# Designing a minibinder for a Cro/CI family regulator

The target is a Cro/CI family transcriptional regulator from Burkholderiales, possibly a single domain of it.

Target sequence: MKHPIEKAAEIAGSEKALADWLGVTKAAVWQWKQEGRQPPIEHCPVIEKKTGGVVSRRELRPNDWAQIWPELVPLGQQELPNV

Starting minibinder: SELLEEIEEILEEMEKFKEKMERLLREKKLPEEFYKAFERFKKAYNIFLELRERIKGASEEEKKKLKDVYREELGKYQDILDEMYLIIIKIKRQ

The predicted pose of the binder on its target:
């Protein structure tokens, strides 16, 4: 089971390459993989875009993506049924 | 050293972010909670400045302890960034 940041780094070519994509340090990328940590909200859409959707915002923030990006919630869950 | 280089890179990143936020604050009035979070960001920046100086004079044993402090502070910094961005996202939805 591969961490989504590890997948993103492989696609970028390295953790340094991923860091360069985002304008952050390698130390920050390493930190995102640690227990209880996650990539910052602002970087998740960029990672998704640069990986061509292979690494999604939902994967990167599995516990709170729906609060951050409610537009990604399937229609039947976002709106109460009136249609 | 690698630790010192990492801290220099973090400080550069924080300086760019600070400038971006100061431009935003000149253009928009934000909720009080954003200003409070930005003050905590600026305190975090000063902590990294102090860590840089402590590392420059540190023995290898001291550097191991300082690396743990650095990693803890890095996590706190990332949490502050998330807080600030969530506030911005909420405002954009209004």
């Amino acid at each position: 089971m591969k961490h989504p940041i590890e997948k993103a780094a492989e696609i970028a070519g390295s953790e340094k390459a991923l860091a360069d994509w985002l304008g952050v340090t390698k130390a920050a990328v390493w930190q995102w993989k640690q227990e209880g940590r996650q990539p910052p909200i602002e970087h998740c859409p960029v990672i998704e875009k640069k990986t061509g959707g292979v690494v999604s915002r939902r994967e990167l923030r599995p516990n709170d993506w729906a609060q951050i990006w409610p537009e990604l919630v399937p229609l039947g869950q976002q709106e109460l049924p009136n249609v | 050293s690698e630790l010192l280089e990492e801290i220099e890179e973090i400080l550069e990143e924080m300086e760019k972010f600070k400038e971006k936020m100061e431009r935003l604050l000149r253009e928009k009035k934000l909720p009080e909670e954003f200003y409070k979070a930005f003050e905590r960001f600026k305190k975090a920046y000063n902590i990294f400045l102090e860590l840089r100086e402590r590392i420059k004079g540190a023995s290898e044993e001291e550097k191991k302890k300082l690396k743990d402090v650095y990693r803890e502070e890095l996590g706190k910094y990332q949490d502050i960034l998330d807080e600030m961005y969530l506030i911005i996202i909420k405002i954009k939805r209004q």

The site on the target includes a loop at G23 to T25, a helical stretch from K26 to W32, the segment from R37 to E42, and R61 and I68 to E71 further along the chain. All structures and outcomes here are computed, and none has been measured.

Every swap is made in the binder, and each trial is compared with the working design, the best so far. At first this is the starting minibinder, which cannot be placed reliably on the target.

## Trial 1: L86A + R93K

Both swaps shorten side chains on binder helix 3, where neither L86 nor R93 has a known partner. Owing to L86A + R93K, the complex is predicted to weaken. The variant's position is also uncertain, so no contact explains the loss. The swaps are dropped.

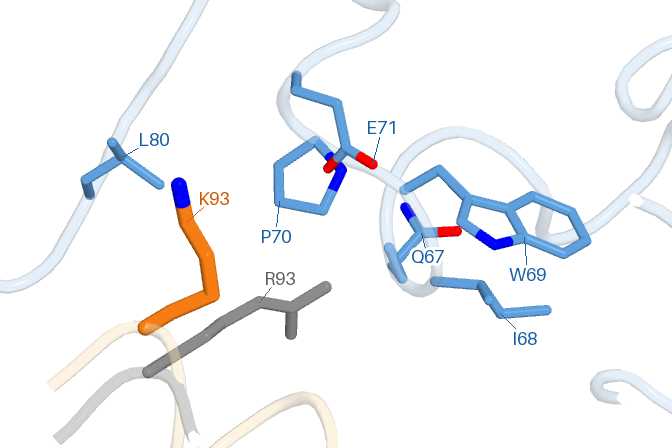
R93K is shown with target I68, P70 and E71, with the old side chain in gray, the new one in orange and target residues in blue. Here and below, any dashes link polar atoms that lie close in one sampled model; the text follows the consensus of the predictions, so the two can differ.

## Trial 2: D79E + Y85K + R93M

These helix 3 swaps lengthen an acid, replace a ring with a positive charge and neutralize an arginine, all at positions without established contacts. Against the target, the variant shows a predicted loss in affinity. Its docking remains unresolved and the cause is unclear, so the starting design stays.

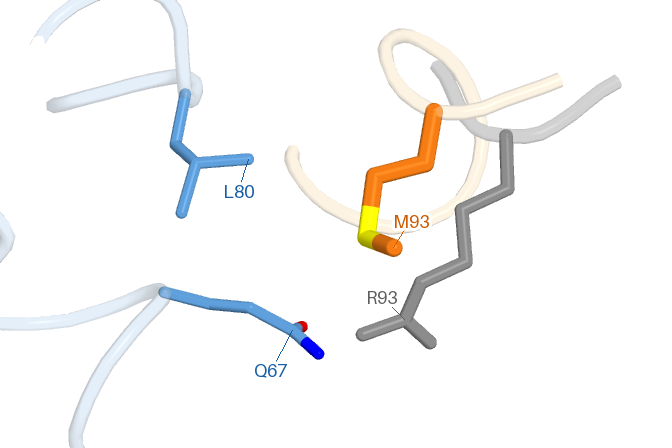
R93M is shown with target Q67 and L80, with the old binder laid onto the new pose.

## Trial 3: I10M + D79E + D82F

I10 on helix 1 becomes a flexible methionine, while on helix 3, D79 lengthens and D82 turns aromatic. None has an assigned partner. With these swaps, the binder is expected to rank below the working design. The added hydrophobic ring brings no definite binding mode, and the set is discarded.

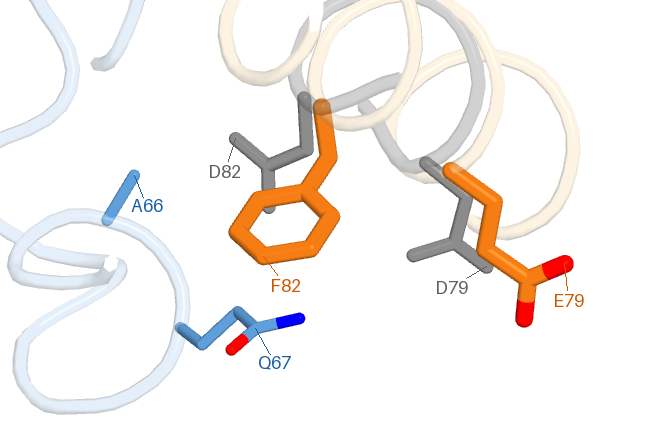
D82F and D79E are shown with target A66 and Q67, with the old binder laid onto the new pose.

## Trial 4: R71L + D82Y

Two charged helix 3 residues, neither with known contacts, give way to leucine and tyrosine. Owing to R71L + D82Y, the modelled complex weakens. There is still no trustworthy interface from which to read a reason, and neither swap is kept.

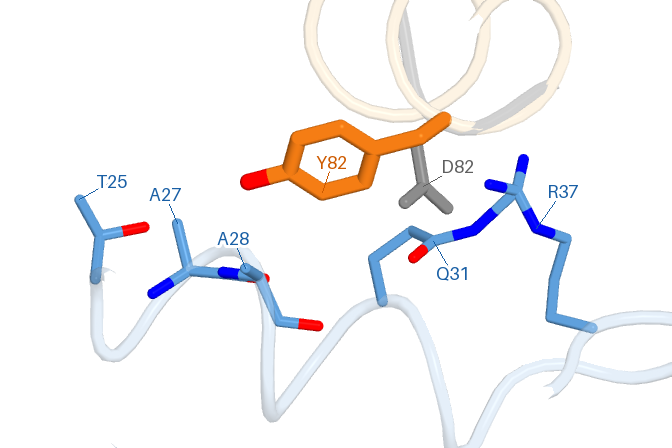
D82Y is shown with target T25, A27, A28, Q31 and R37, with the old binder laid onto the new pose.

## Trial 5: L74V + I89F

On helix 3, still without defined contacts, one hydrophobic side chain shrinks and another grows. Variant L74V + I89F shows essentially no change in predicted affinity. Its placement stays ambiguous, so the trial says little about either position. The starting design remains.

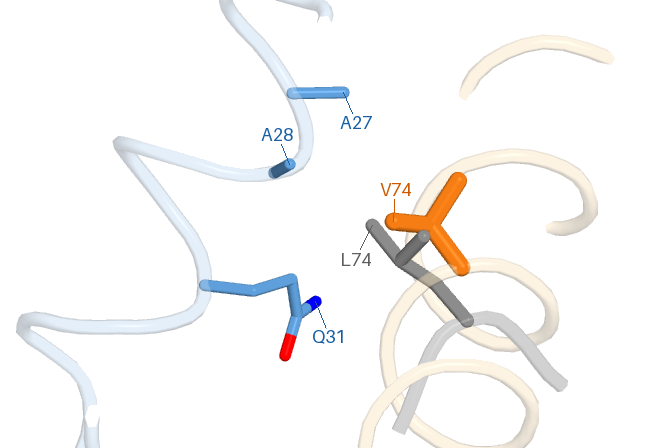
L74V is shown with target A27, A28 and Q31.

## Trial 6: Y70F + R71Y

At neighboring helix 3 positions with no established partners, Y70 loses its hydroxyl and R71 becomes aromatic. With Y70F + R71Y, the binder is predicted to rank far above the working design, and it takes over that role.

A defined interface appears. F70 rests on target A27, while Y71 lies against target A27, W30 and Q31 and makes a backbone hydrogen bond to Q31. The small alanine probably leaves room for rings to settle close to the target helix, burying nonpolar surface beside the tryptophan. The credit belongs to the pair.

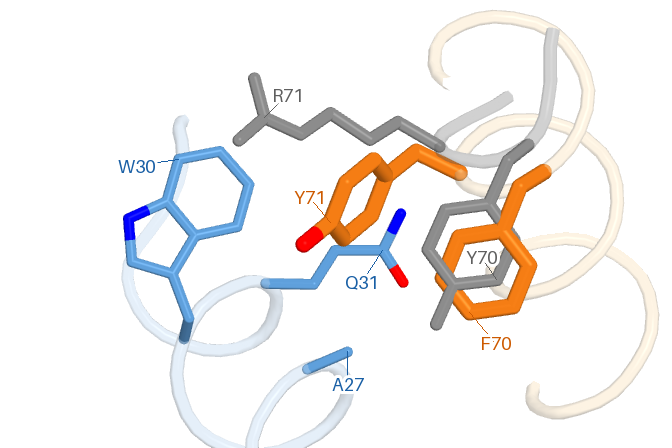
R71Y and Y70F are shown with target A27, W30 and Q31.

## Trial 7: A44L + G75A

A44 on helix 2 has no lasting contact with the target, while G75 on helix 3 hydrogen-bonds through its backbone to target R37. After A44L + G75A, the complex is predicted to hold about as well as before. L44 finds no partner and A75 keeps the same bond, which needs no side chain. The pair is not adopted.

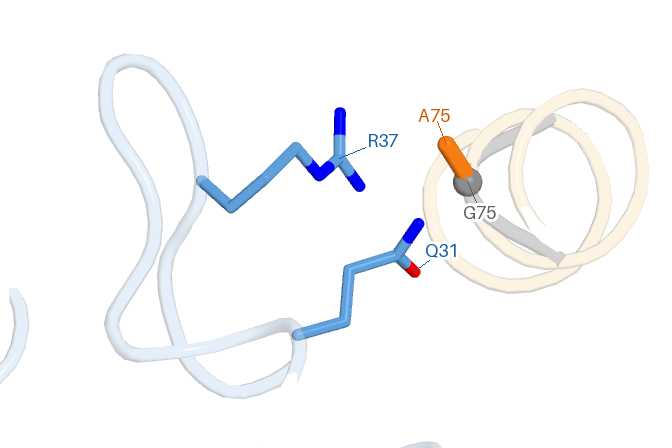
G75A is shown with target Q31 and R37.

## Trial 8: I10K + E13M

On helix 1, I10 lies against target T25 and E13 against target V24. Variant I10K + E13M shows a large loss in predicted affinity and is rejected.

The binder no longer docks in a definite way. Lysine may put a charge where the target loop is better met by nonpolar surface, or it may disturb the binder's own packing. E13M could also contribute.

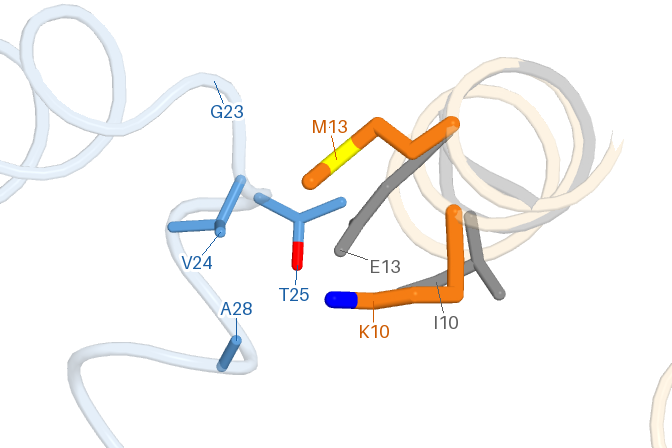
E13M and I10K are shown with target G23, V24, T25 and A28, with the variant laid onto the earlier design's pose.

## Trial 9: I47K + G75A + Q78D

I47 on helix 2 makes no regular target contact, and G75 has its backbone bond to target R37. Q78 on helix 3 hydrogen-bonds to target Q31 and W32 and leans on P40. With these swaps, the binder is expected to rank alongside the working design, which stays.

The shorter D78 keeps target W32 and P40 but loses Q31. A75 adds a backbone bond to Q31 and packing against R37, while K47 stays unengaged. Gains and losses may cancel.

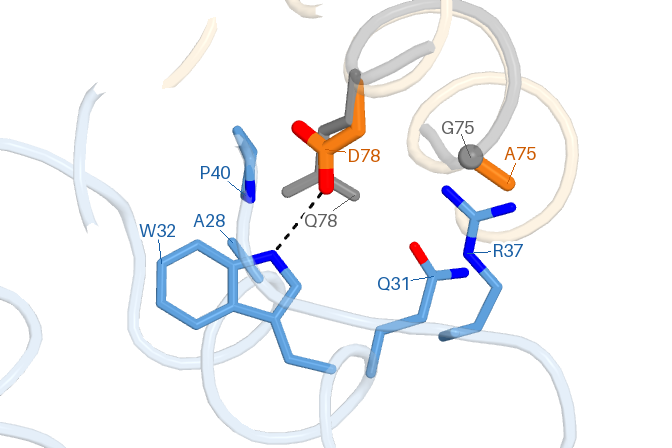
Q78D and G75A are shown with target A28, Q31, W32, R37 and P40.

## Trial 10: K16R + I47K + G75A

Binder K16 on helix 1, like I47, has no persistent partner, and G75 offers target R37 only its backbone. Owing to these three swaps, the complex is predicted to strengthen, and the variant becomes the working design.

R16 grazes target G23, A75 adds packing against R37 to its backbone bond, and K47 remains free. Alanine also favors a helix more than glycine does. However, G75A brought no net gain in trials 7 and 9, so the benefit may depend on combining it with R16 while keeping Q78.

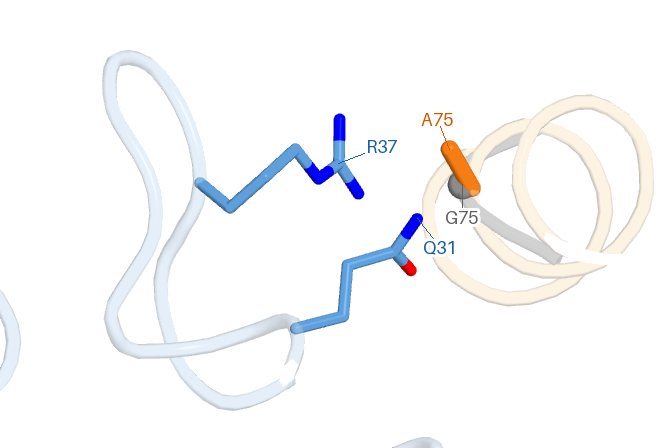
G75A is shown with target Q31 and R37.

## Trial 11: E6Q + A75F

E6 on helix 1 hydrogen-bonds to target T25 and to the backbone of A27, which it also lies against. A75 sits against target R37. Variant E6Q + A75F suffers a large predicted loss in affinity and is dropped.

No reliable binding mode survives. A position that accepts glycine or alanine may be too tight for phenylalanine. Removing the charge from E6 could also weaken its hydrogen bonds, and the two effects cannot be separated.

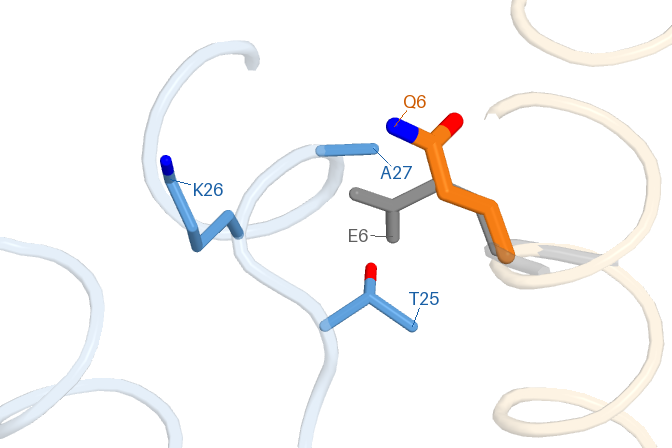
E6Q is shown with target T25, K26 and A27.

## Trial 12: D79E + L81H + Y85P

Along helix 3, D79 forms a salt bridge with target R37, L81 brushes target E42, and Y85 both hydrogen-bonds to E42 and lies against it. With these swaps, the binder is predicted to rank below the working design, which stands.

E79 keeps the bridge, and H81 meets target P40 and bonds to E42. P85, however, only skims target I41. Elsewhere, binder E9 gains a salt bridge to target K16 and helix 3 adds contacts with target Q31 and P40, but E6 and I10 lose target T25. Proline is a plausible cause, since it removes the tyrosine's contacts and tends to distort a helix.

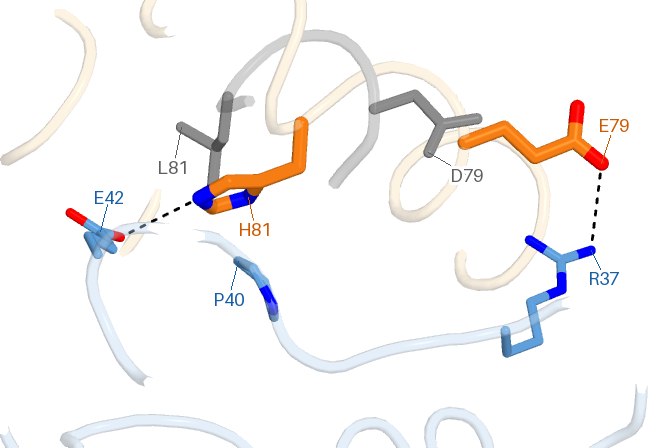
L81H and D79E are shown with target R37, P40 and E42.

## Trial 13: Y71R + A75G

Both swaps restore starting residues. Y71 covers target A27, W30 and Q31, and A75 rests against target R37. Owing to Y71R + A75G, the modelled complex weakens sharply, and the reversal is rejected.

Both backbone bonds persist, but R71 packs only against target W30, and G75 loses the packing with R37. Binder E6 also lets go of target T25 and A27. Because glycine was tolerated in trial 6, the missing ring is the likelier cause, although it is not tested alone.

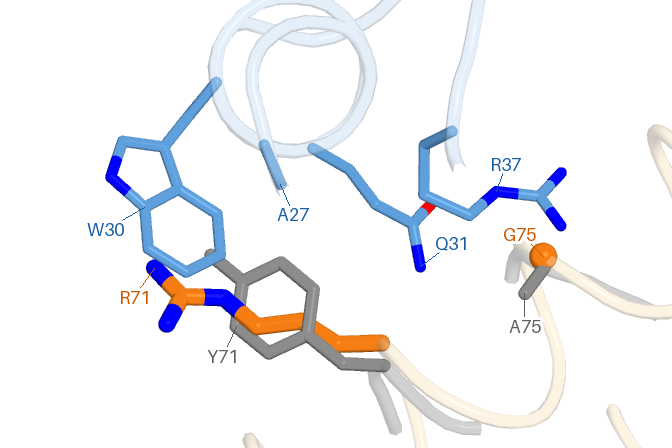
Y71R and A75G are shown with target A27, W30, Q31 and R37.

## Trial 14: E9K + D79E

E9 on helix 1 lies against target T25, and D79 pairs with target R37. Variant E9K + D79E shows a loss in computed affinity and is set aside.

Both contacts remain, yet A75 loses target R37 and Q78 loses its bond to target Q31. The longer glutamate may shift the arginine, or K9 may be repelled by target K16. Every variant containing D79E has fared worse, but always alongside other swaps.

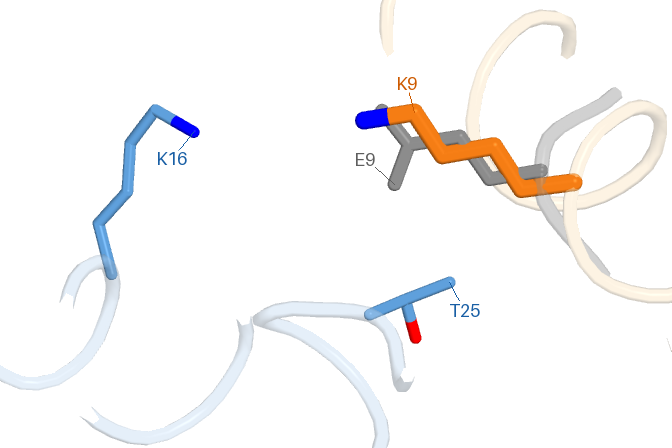
E9K is shown with target K16 and T25.

## Trial 15: I10L + L81A

I10 rests on target T25, and L81 only brushes target E42. With I10L + L81A, the binder is predicted to rank above the working design and replaces it.

The swapped residues themselves touch less: L10 just reaches target T25, and A81 has no stable contact. Binder E6 also loses its bond to T25. In exchange, binder K20 forms a salt bridge with target E42, and D82 settles against target P40. Trimming position 81 may make room around E42, or the two swaps may subtly reseat the helices.

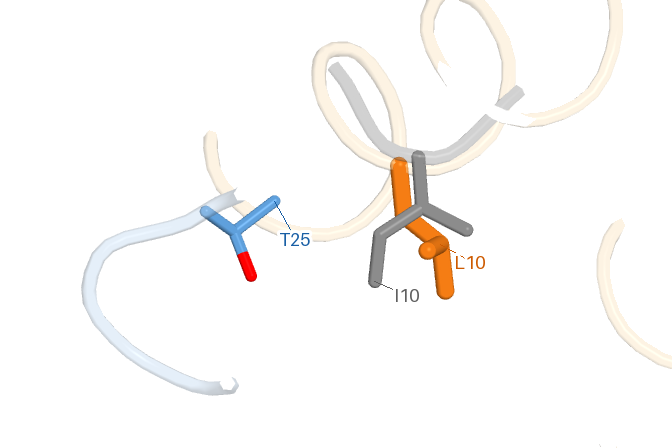
I10L is shown with target T25.

## Trial 16: K56E + K76E

K56 on helix 2 and K76 on helix 3 have no sustained target contacts, and both swaps reverse their charge. After K56E + K76E, the complex is expected to hold much as before. Neither glutamate engages the target, which probably explains the indifference. The working design is unchanged.

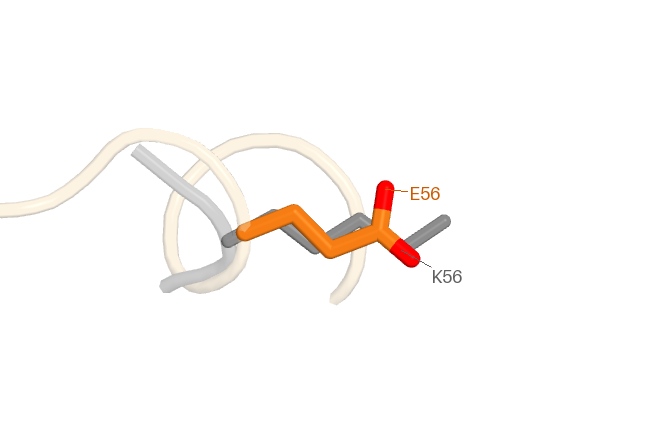
K56E is shown with no target residue close enough to be drawn.

## What this target wants from a binder

The best design comes from trial 15 and carries I10L + K16R + I47K + Y70F + R71Y + G75A + L81A. It has a confidently modelled interface and is predicted to bind far better than the starting design.

Final sequence: SELLEEIEELLEEMERFKEKMERLLREKKLPEEFYKAFERFKKAYNKFLELRERIKGASEEEKKKLKDVFYEELAKYQDIADEMYLIIIKIKRQ

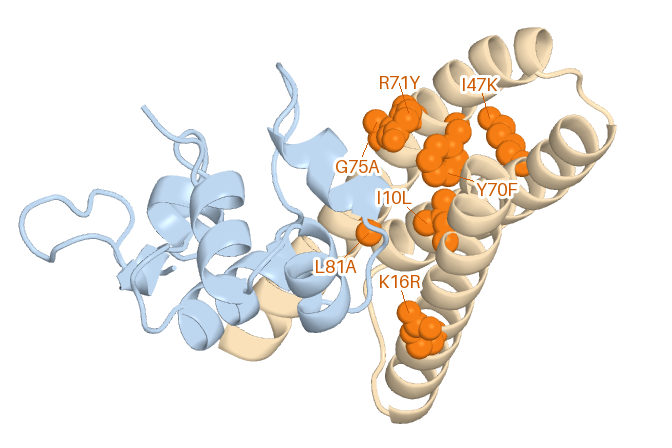
The whole final complex is shown with the target in pale blue, the binder in pale orange and side chains that differ from the start as orange spheres.

The predictions favor an interface carried by binder helix 3. Aromatic F70 and Y71, together with L74, cover the target patch formed by A27, A28, W30 and Q31. A small residue at 75 fits beside target R37, which pairs with D79, and Q78 hydrogen-bonds to target Q31 and W32.

Further along, binder D82 bridges to target R61 and bonds to the I41 backbone, while Y85 engages target I41 and E42. L86 meets target I68, and R93 reaches target P70 and E71. These roles rest mainly on the modelled contacts, since no trial isolates them.

Helix 1 adds support, with E13 against target V24, R16 bonded to the target G23 backbone and K20 paired with target E42. The predictions also favor a nonpolar residue at 10, with leucine there accompanied by alanine at 81.

They argue against losing the ring at 71, adding bulk at 75, placing proline at 85, putting lysine at 9 or 10, and lengthening D79, although each warning comes from combined swaps. Changes at positions without target contacts, such as 44, 56 and 76, are predicted to matter little.